Side-chain swaps in a minibinder for a hydroxylase domain

The target is an aspartyl/asparaginyl/proline hydroxylase domain-containing protein from Gammaproteobacteria. All structures and binding effects described here are computed, and none has been measured.

Target sequence: MTQLKPALLSATQSAALLAATNDPLNVFKSSHGVSRRMGINGVNALSEYEFLKRWNFPAALKQVYEQQVPAALQQTSNEVWLLRFPIGGFLDQYCASKPLFNCLSIPLNDGGKFTIWENGAPVTHTNIAGDGYLFSLADYHQVQPTTQDDVYLCFLFLNHIEVMNNA

Starting binder: PVKIEELTDEELAAYLRANGALPFDIDEDDLNAENSPFDRLSPEMQEAIDSLHRRVLRKIFNQ

Modelled complex:
Amino acid sequence: MTQLKPALLSATQSAALLAATNDPLNVFKSSHGVSRRMGINGVNALSEYEFLKRWNFPAALKQVYEQQVPAALQQTSNEVWLLRFPIGGFLDQYCASKPLFNCLSIPLNDGGKFTIWENGAPVTHTNIAGDGYLFSLADYHQVQPTTQDDVYLCFLFLNHIEVMNNA
Amino acid sequence: PVKIEELTDEELAAYLRANGALPFDIDEDDLNAENSPFDRLSPEMQEAIDSLHRRVLRKIFNQ
Repeated sequence: MTQLKPALLSATQSAALLAATNDPLNVFKSSHGVSRRMGINGVNALSEYEFLKRWNFPAALKQVYEQQVPAALQQTSNEVWLLRFPIGGFLDQYCASKPLFNCLSIPLNDGGKFTIWENGAPVTHTNIAGDGYLFSLADYHQVQPTTQDDVYLCFLFLNHIEVMNNA
Repeated sequence: PVKIEELTDEELAAYLRANGALPFDIDEDDLNAENSPFDRLSPEMQEAIDSLHRRVLRKIFNQ
């Protein structure tokens, strides 16, 4: 079940974070076009995006992150990923094989498209910078091939073991 | 015995970190692992993590 939080970050906060992602000292890694997270009989979803984990943020990006992101998200999330989709980037329809994590995904720019399956049906959102989507990684989600650069700041929260039985 | 409802969010996060239940970095293999380290946490620790996350996310979404 997806929850939407409008303006979780302000337009100013989102813009500052987005600008900080453009520093060439940020060493994003490629998804390598394949994800093993689908959990379907060895079939891998394809993907084309770049990511940078909080653990690897250079000092300049880390400083902006600490200044702009609510401290509670910084202190309590299990992981933070910065995802960058260049034009033509994508994440094929995918879900994690286990419901271990909830994801709070915050687009840093307007206009991108993010699709989440609810009750077996896809719901496509047009991103507004700073809005937050809260969903289970075990629910199908997708980023269709982009027509612009899109950047997301994603927080992972560990699910309780009983949540794993909600399928 | 620790009463998690009496702890602030910061105190509960510190308690979880001291007990190895709130790591900063998650290995990608843990996302789909059949028997992850997170599955081995005690039911008490799992409830404490869930309580912290619900409290924090509820506050964020109510603002």

The 63-residue binder has three helices joined by loops. The loop carrying L22 and I26 lies along target T76, N78 and E79. Helix 2 and the following loop reach target R37, S97, K98 and F101. Helix 3 runs past target H160, F157 and L134, ending with F61 near the target's N-terminus. Each step swaps binder residues in the running best, initially this design.

Step 1. What follows from F24->A in the first loop together with L57->E in helix 3?

Prediction: The modelled interaction gets far weaker, with no reliable bound arrangement. F24 only grazes target N78 and E79, whereas L57 rests on target L134 and F157. Burying a charge against those nonpolar residues is probably costly, though the pairing leaves the blame uncertain.

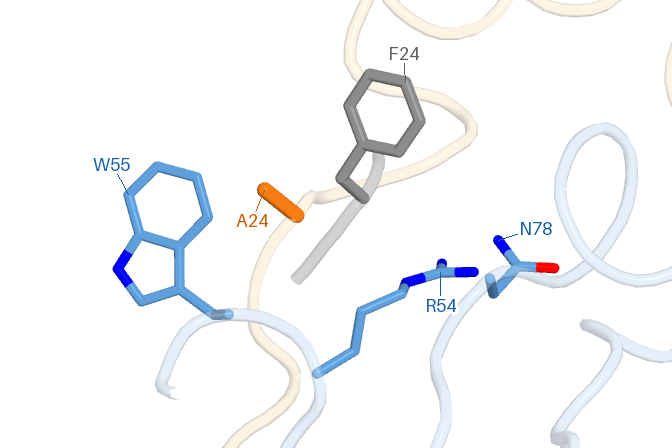
F24->A near target R54, W55 and N78, with the old side chain gray, the new one orange and target residues blue. Here and below, any dashes link polar atoms that lie close in one sampled model; the text goes by what most predictions agree on, which may be fewer bonds.

Step 2. How does N32->E in helix 2 fare?

Prediction: Modelled binding stays about level. Glutamate keeps asparagine's hydrogen bonds to target S97, adds one to Y94, and leans on A96 instead of R37. Either polar side chain seems to serve.

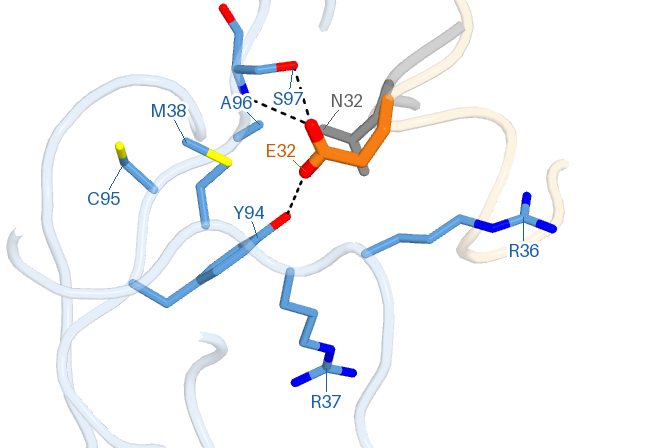
N32->E with target R37, Y94, A96 and S97.

Step 3. What does D50->N do in helix 3?

Prediction: This is an equally good predicted binder, more or less. Aspartate sits against target H160, while asparagine only brushes N159, H160 and I161. The negative charge appears dispensable.

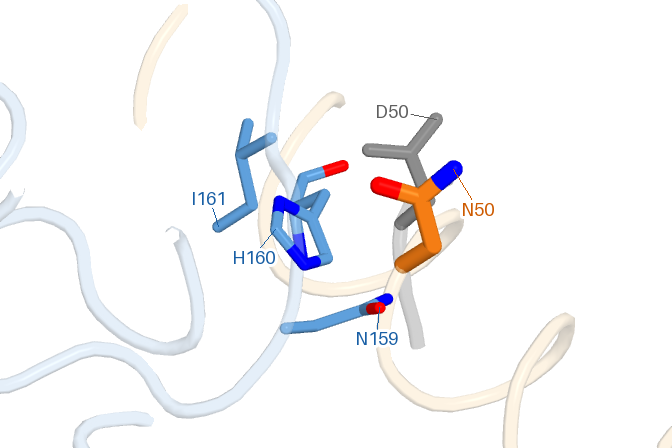
D50->N with target N159, H160 and I161.

Step 4. What is the effect of F61->Y at the end of helix 3?

Prediction: The swap is predicted to diminish binding, and the complex can no longer be placed with confidence. Phenylalanine nestles among target Q3, L4, K5, L104 and L134. Tyrosine adds only a hydroxyl, which may find neither room nor a partner among the leucines.

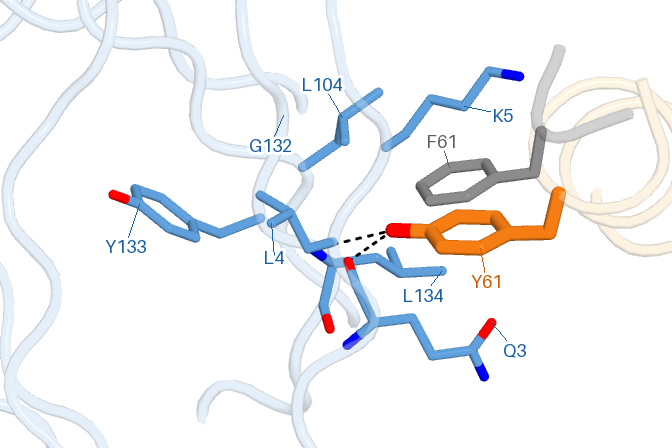
F61->Y with target Q3, L4, K5, L104 and L134.

Step 5. How does D50->E compare with the running best?

Prediction: Little changes in the modelled strength. The longer acid leans on target H160 as aspartate does. With asparagine also accepted, this position seems flexible about both length and charge.

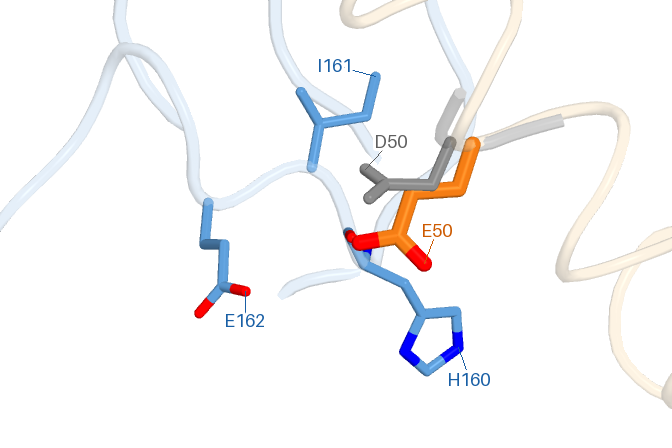
D50->E with target H160, I161 and E162.

Step 6. What comes of E47->N in helix 3?

Prediction: Expected binding is essentially unchanged. Neither side chain makes lasting contact with the target, so there is little to gain or lose.

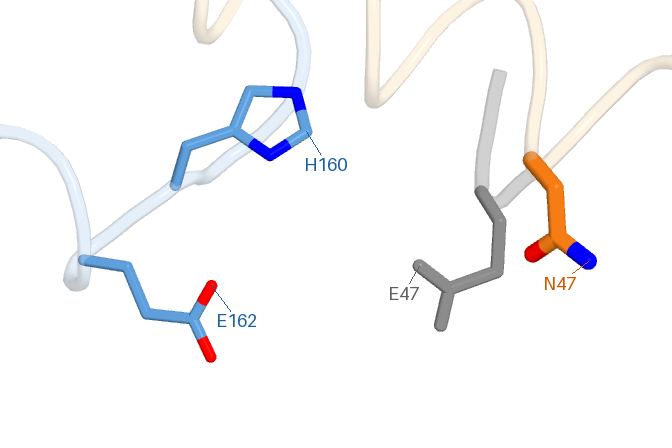
E47->N with target H160 and E162.

Step 7. What happens when E28->R in helix 2 accompanies L57->E?

Prediction: The result is a much poorer predicted binder, without a dependable docked structure. Arginine reverses the charge that pairs E28 with target R37, and glutamate again replaces the leucine on target L134 and F157. Either could hurt, but L57->E is what this step shares with step 1.

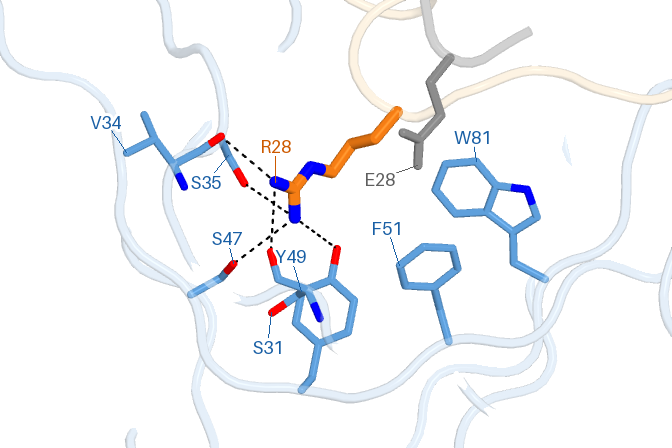
E28->R with target Y49, F51 and W81.

Step 8. How do the loop swaps F24->Q and A33->N fare together?

Prediction: The modelled interaction holds roughly steady. Glutamine, like phenylalanine, only skims target N78 and E79. Asparagine loses the hydrogen bond from A33's backbone to target K98. Neither that bond nor the ring at 24 looks essential, which adds to the suspicion on L57->E in step 1.

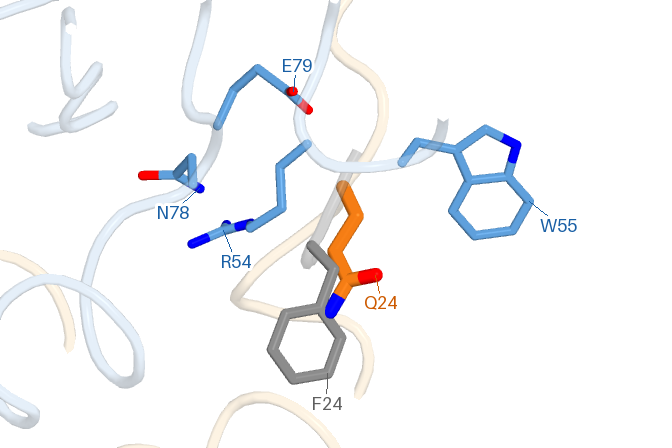
F24->Q with target R54, W55, N78 and E79.

Step 9. What results from L22->K in the first loop plus L57->Y?

Prediction: The pair is predicted to diminish binding sharply, leaving the binder's placement uncertain. Lysine brings a charge to where L22 meets target T76 and N78. Tyrosine may be too bulky and polar for the leucine's place on target L134 and F157. Every design lacking L57 so far suffers badly, although each carries a second swap.

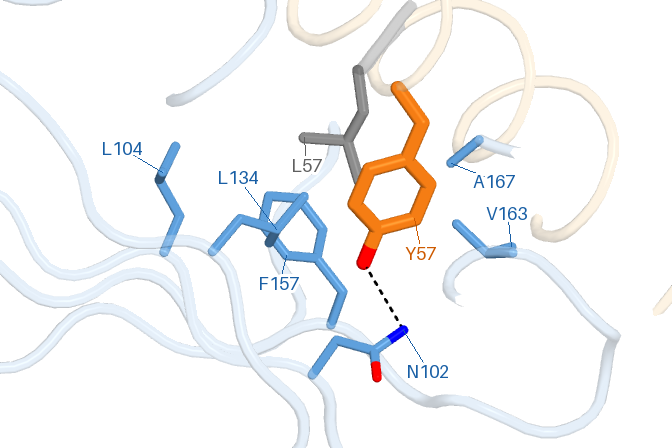
L57->Y with target L104, L134 and F157.

Step 10. What does L31->F do in helix 2?

Prediction: Modelled binding is about the same. Leucine touches target F101, and the larger ring also reaches W81, L137 and L156. This nonpolar patch evidently has room for it, but the contacts do not explain why the extra packing brings no gain.

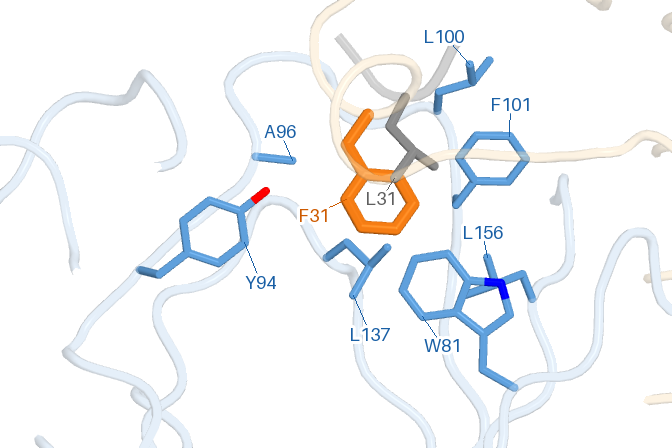
L31->F with target W81, F101, L137 and L156.

Step 11. What is the effect of L22->M?

Prediction: The design is a comparable predicted binder. Methionine stays on target T76 but lets go of N78, and binder I26 loses its backbone hydrogen bond to target E79. Another flexible nonpolar side chain apparently suffices.

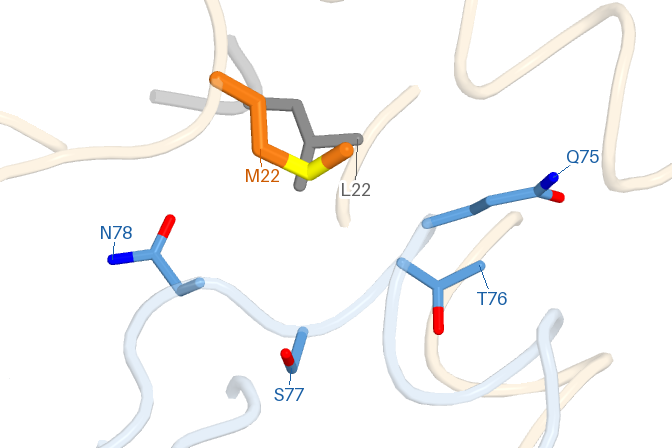
L22->M with target T76 and N78.

Step 12. How does F61->S compare?

Prediction: The modelled interaction gets weaker. Serine hydrogen-bonds to target Q3 and K5 but gives up the ring's packing, including that on L4, L104 and L134. Taken with tyrosine, this suggests a site that wants to be filled by something large and wholly nonpolar.

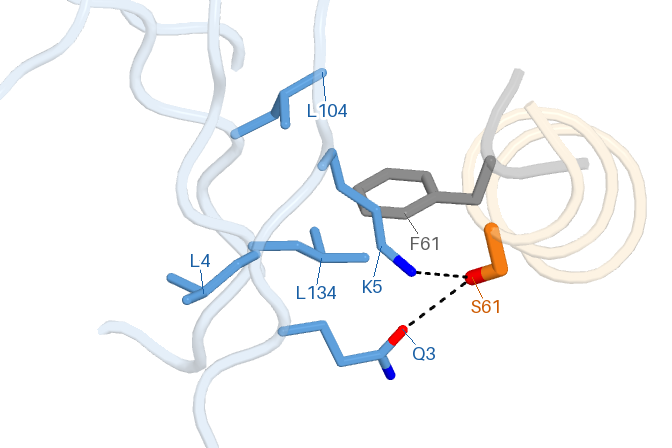
F61->S with target Q3, L4, K5, L104 and L134.

Step 13. What follows from I26->F in the first loop with H53->Y in helix 3?

Prediction: Together they make a poorer predicted binder. Phenylalanine keeps isoleucine's packing on target N78, E79 and F101 but loses the backbone bond to E79, a loss tolerated in step 11. Tyrosine trades histidine's hydrogen bonds to the backbone of target T76 and L158 for one to N78. That trade may be the cost, though either larger ring could be responsible.

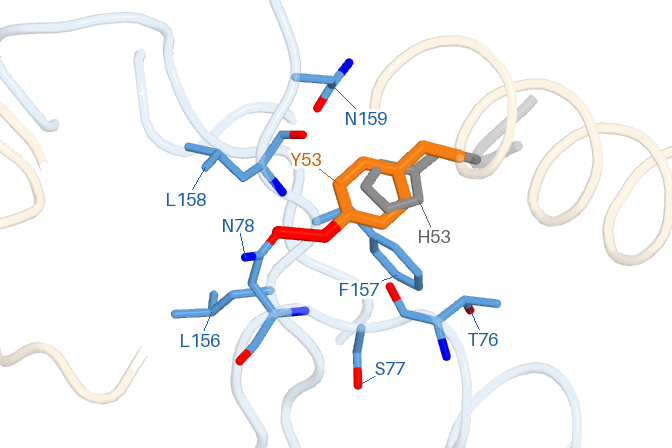
H53->Y with target T76, N78, F157, L158 and N159.

Step 14. What comes of E47->S and H53->Q, both in helix 3?

Prediction: Expected binding barely moves. Position 47 still has no steady partner. Glutamine preserves histidine's bonds to the backbone of target T76 and L158, stays against F157 and adds a bond to N78. The contrast with tyrosine suggests that reaching the target's backbone matters more than having a ring.

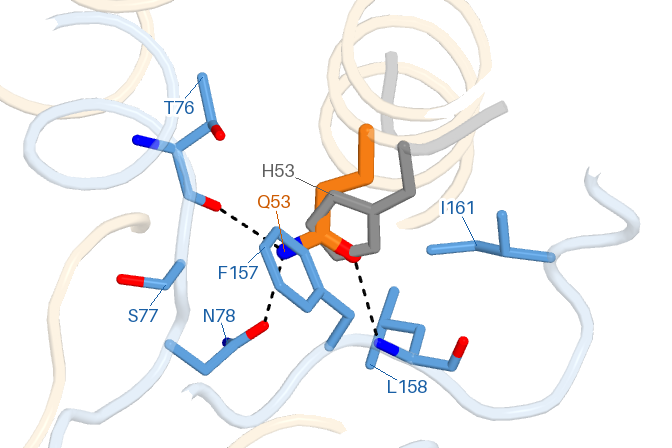
H53->Q with target T76, N78, F157 and L158.

Step 15. How do L22->F and E28->K fare together?

Prediction: The modelled interaction is neither clearly stronger nor weaker. Phenylalanine makes only glancing contact with target T76 and N78, and lysine abandons both the salt bridge to target R37 and the packing on W81. Since a positive charge is tolerated at 28 here, L57->E becomes the likelier cause in step 7.

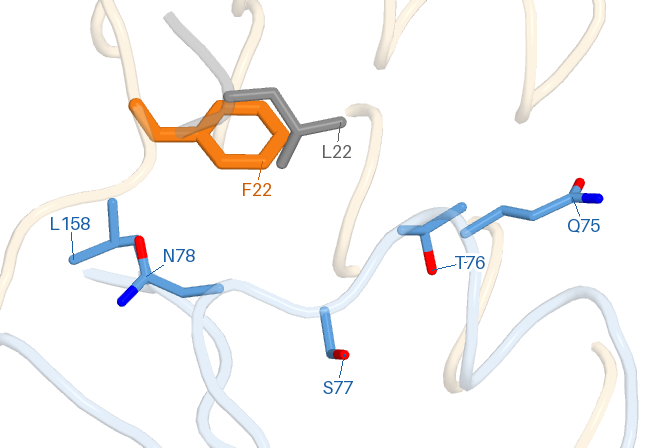
L22->F with target T76, S77, N78 and L158.

Step 16. What do the loop swaps P23->Y and A33->S do?

Prediction: They are predicted to boost binding greatly, and both pass into the running best. Proline hardly reaches target S77 and N78, whereas tyrosine lies against target R54 and Q75 and hydrogen-bonds to the backbone of Q74 and Q75. The surrounding loop gains backbone bonds, from binder L22 to target N78 and from binder I26 to target W81. Serine simply retains alanine's backbone bond to target K98. The tyrosine, offering both a flat face and a hydroxyl, is the likelier contributor, but neither swap is tested alone.

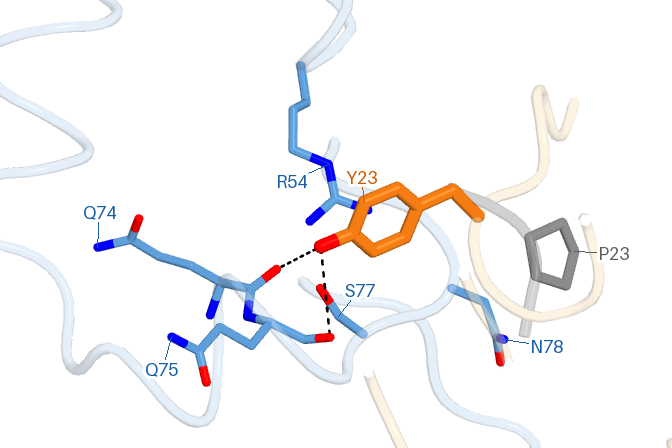
P23->Y with target R54, Q74, Q75, S77 and N78.

Step 17. What is the effect of R54->F in the binder's helix 3?

Prediction: The modelled interaction gets stronger, and this design becomes the running best. Arginine just grazes target H160, while phenylalanine settles against target N166. Elsewhere, binder F24 and I26 gain packing on target L158, though some contacts with target Q75 fade. A rigid, uncharged ring may cover this edge of the site better than a mobile arginine.

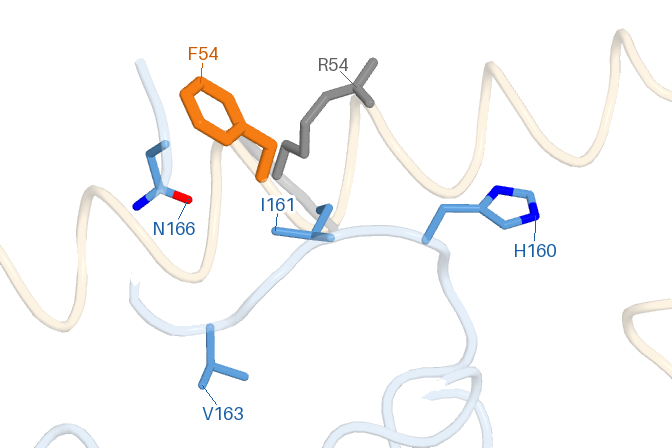
Binder R54->F with target H160, I161, V163 and N166.

The best design overall carries P23->Y, A33->S and R54->F. It is a far better predicted binder than the start, with a confidently modelled interface.

Final binder: PVKIEELTDEELAAYLRANGALYFDIDEDDLNSENSPFDRLSPEMQEAIDSLHFRVLRKIFNQ

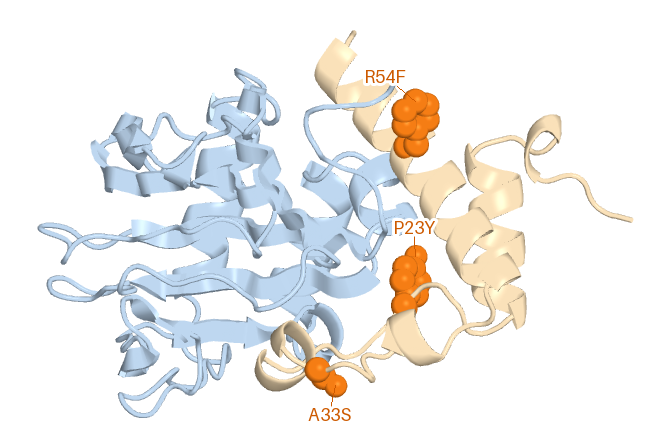
The final complex, with the target pale blue, the binder pale orange and the side chains that differ from the start as orange spheres.

For this target, the predictions favor a nonpolar face on helix 3. That means phenylalanine at binder position 61 among target L4, L104 and L134, and probably leucine at 57 on L134 and F157. Position 53 seems to need a side chain, such as histidine or glutamine, that can hydrogen-bond to the target backbone around T76. Phenylalanine is favored over arginine at 54, beside target N166.

In the loops, the predictions favor tyrosine at binder position 23, reaching target R54, Q74 and Q75, in a design that also has serine at 33. Isoleucine is the safer choice at 26, by target E79 and F101. Positions 22 and 31 accept other nonpolar residues, while 24, 28, 32, 47 and 50 tolerate some polar swaps without clear gain. The changes to avoid are tyrosine or serine at 61 and, on evidence from paired swaps only, glutamate or tyrosine at 57 and the combination of larger rings at 26 and 53.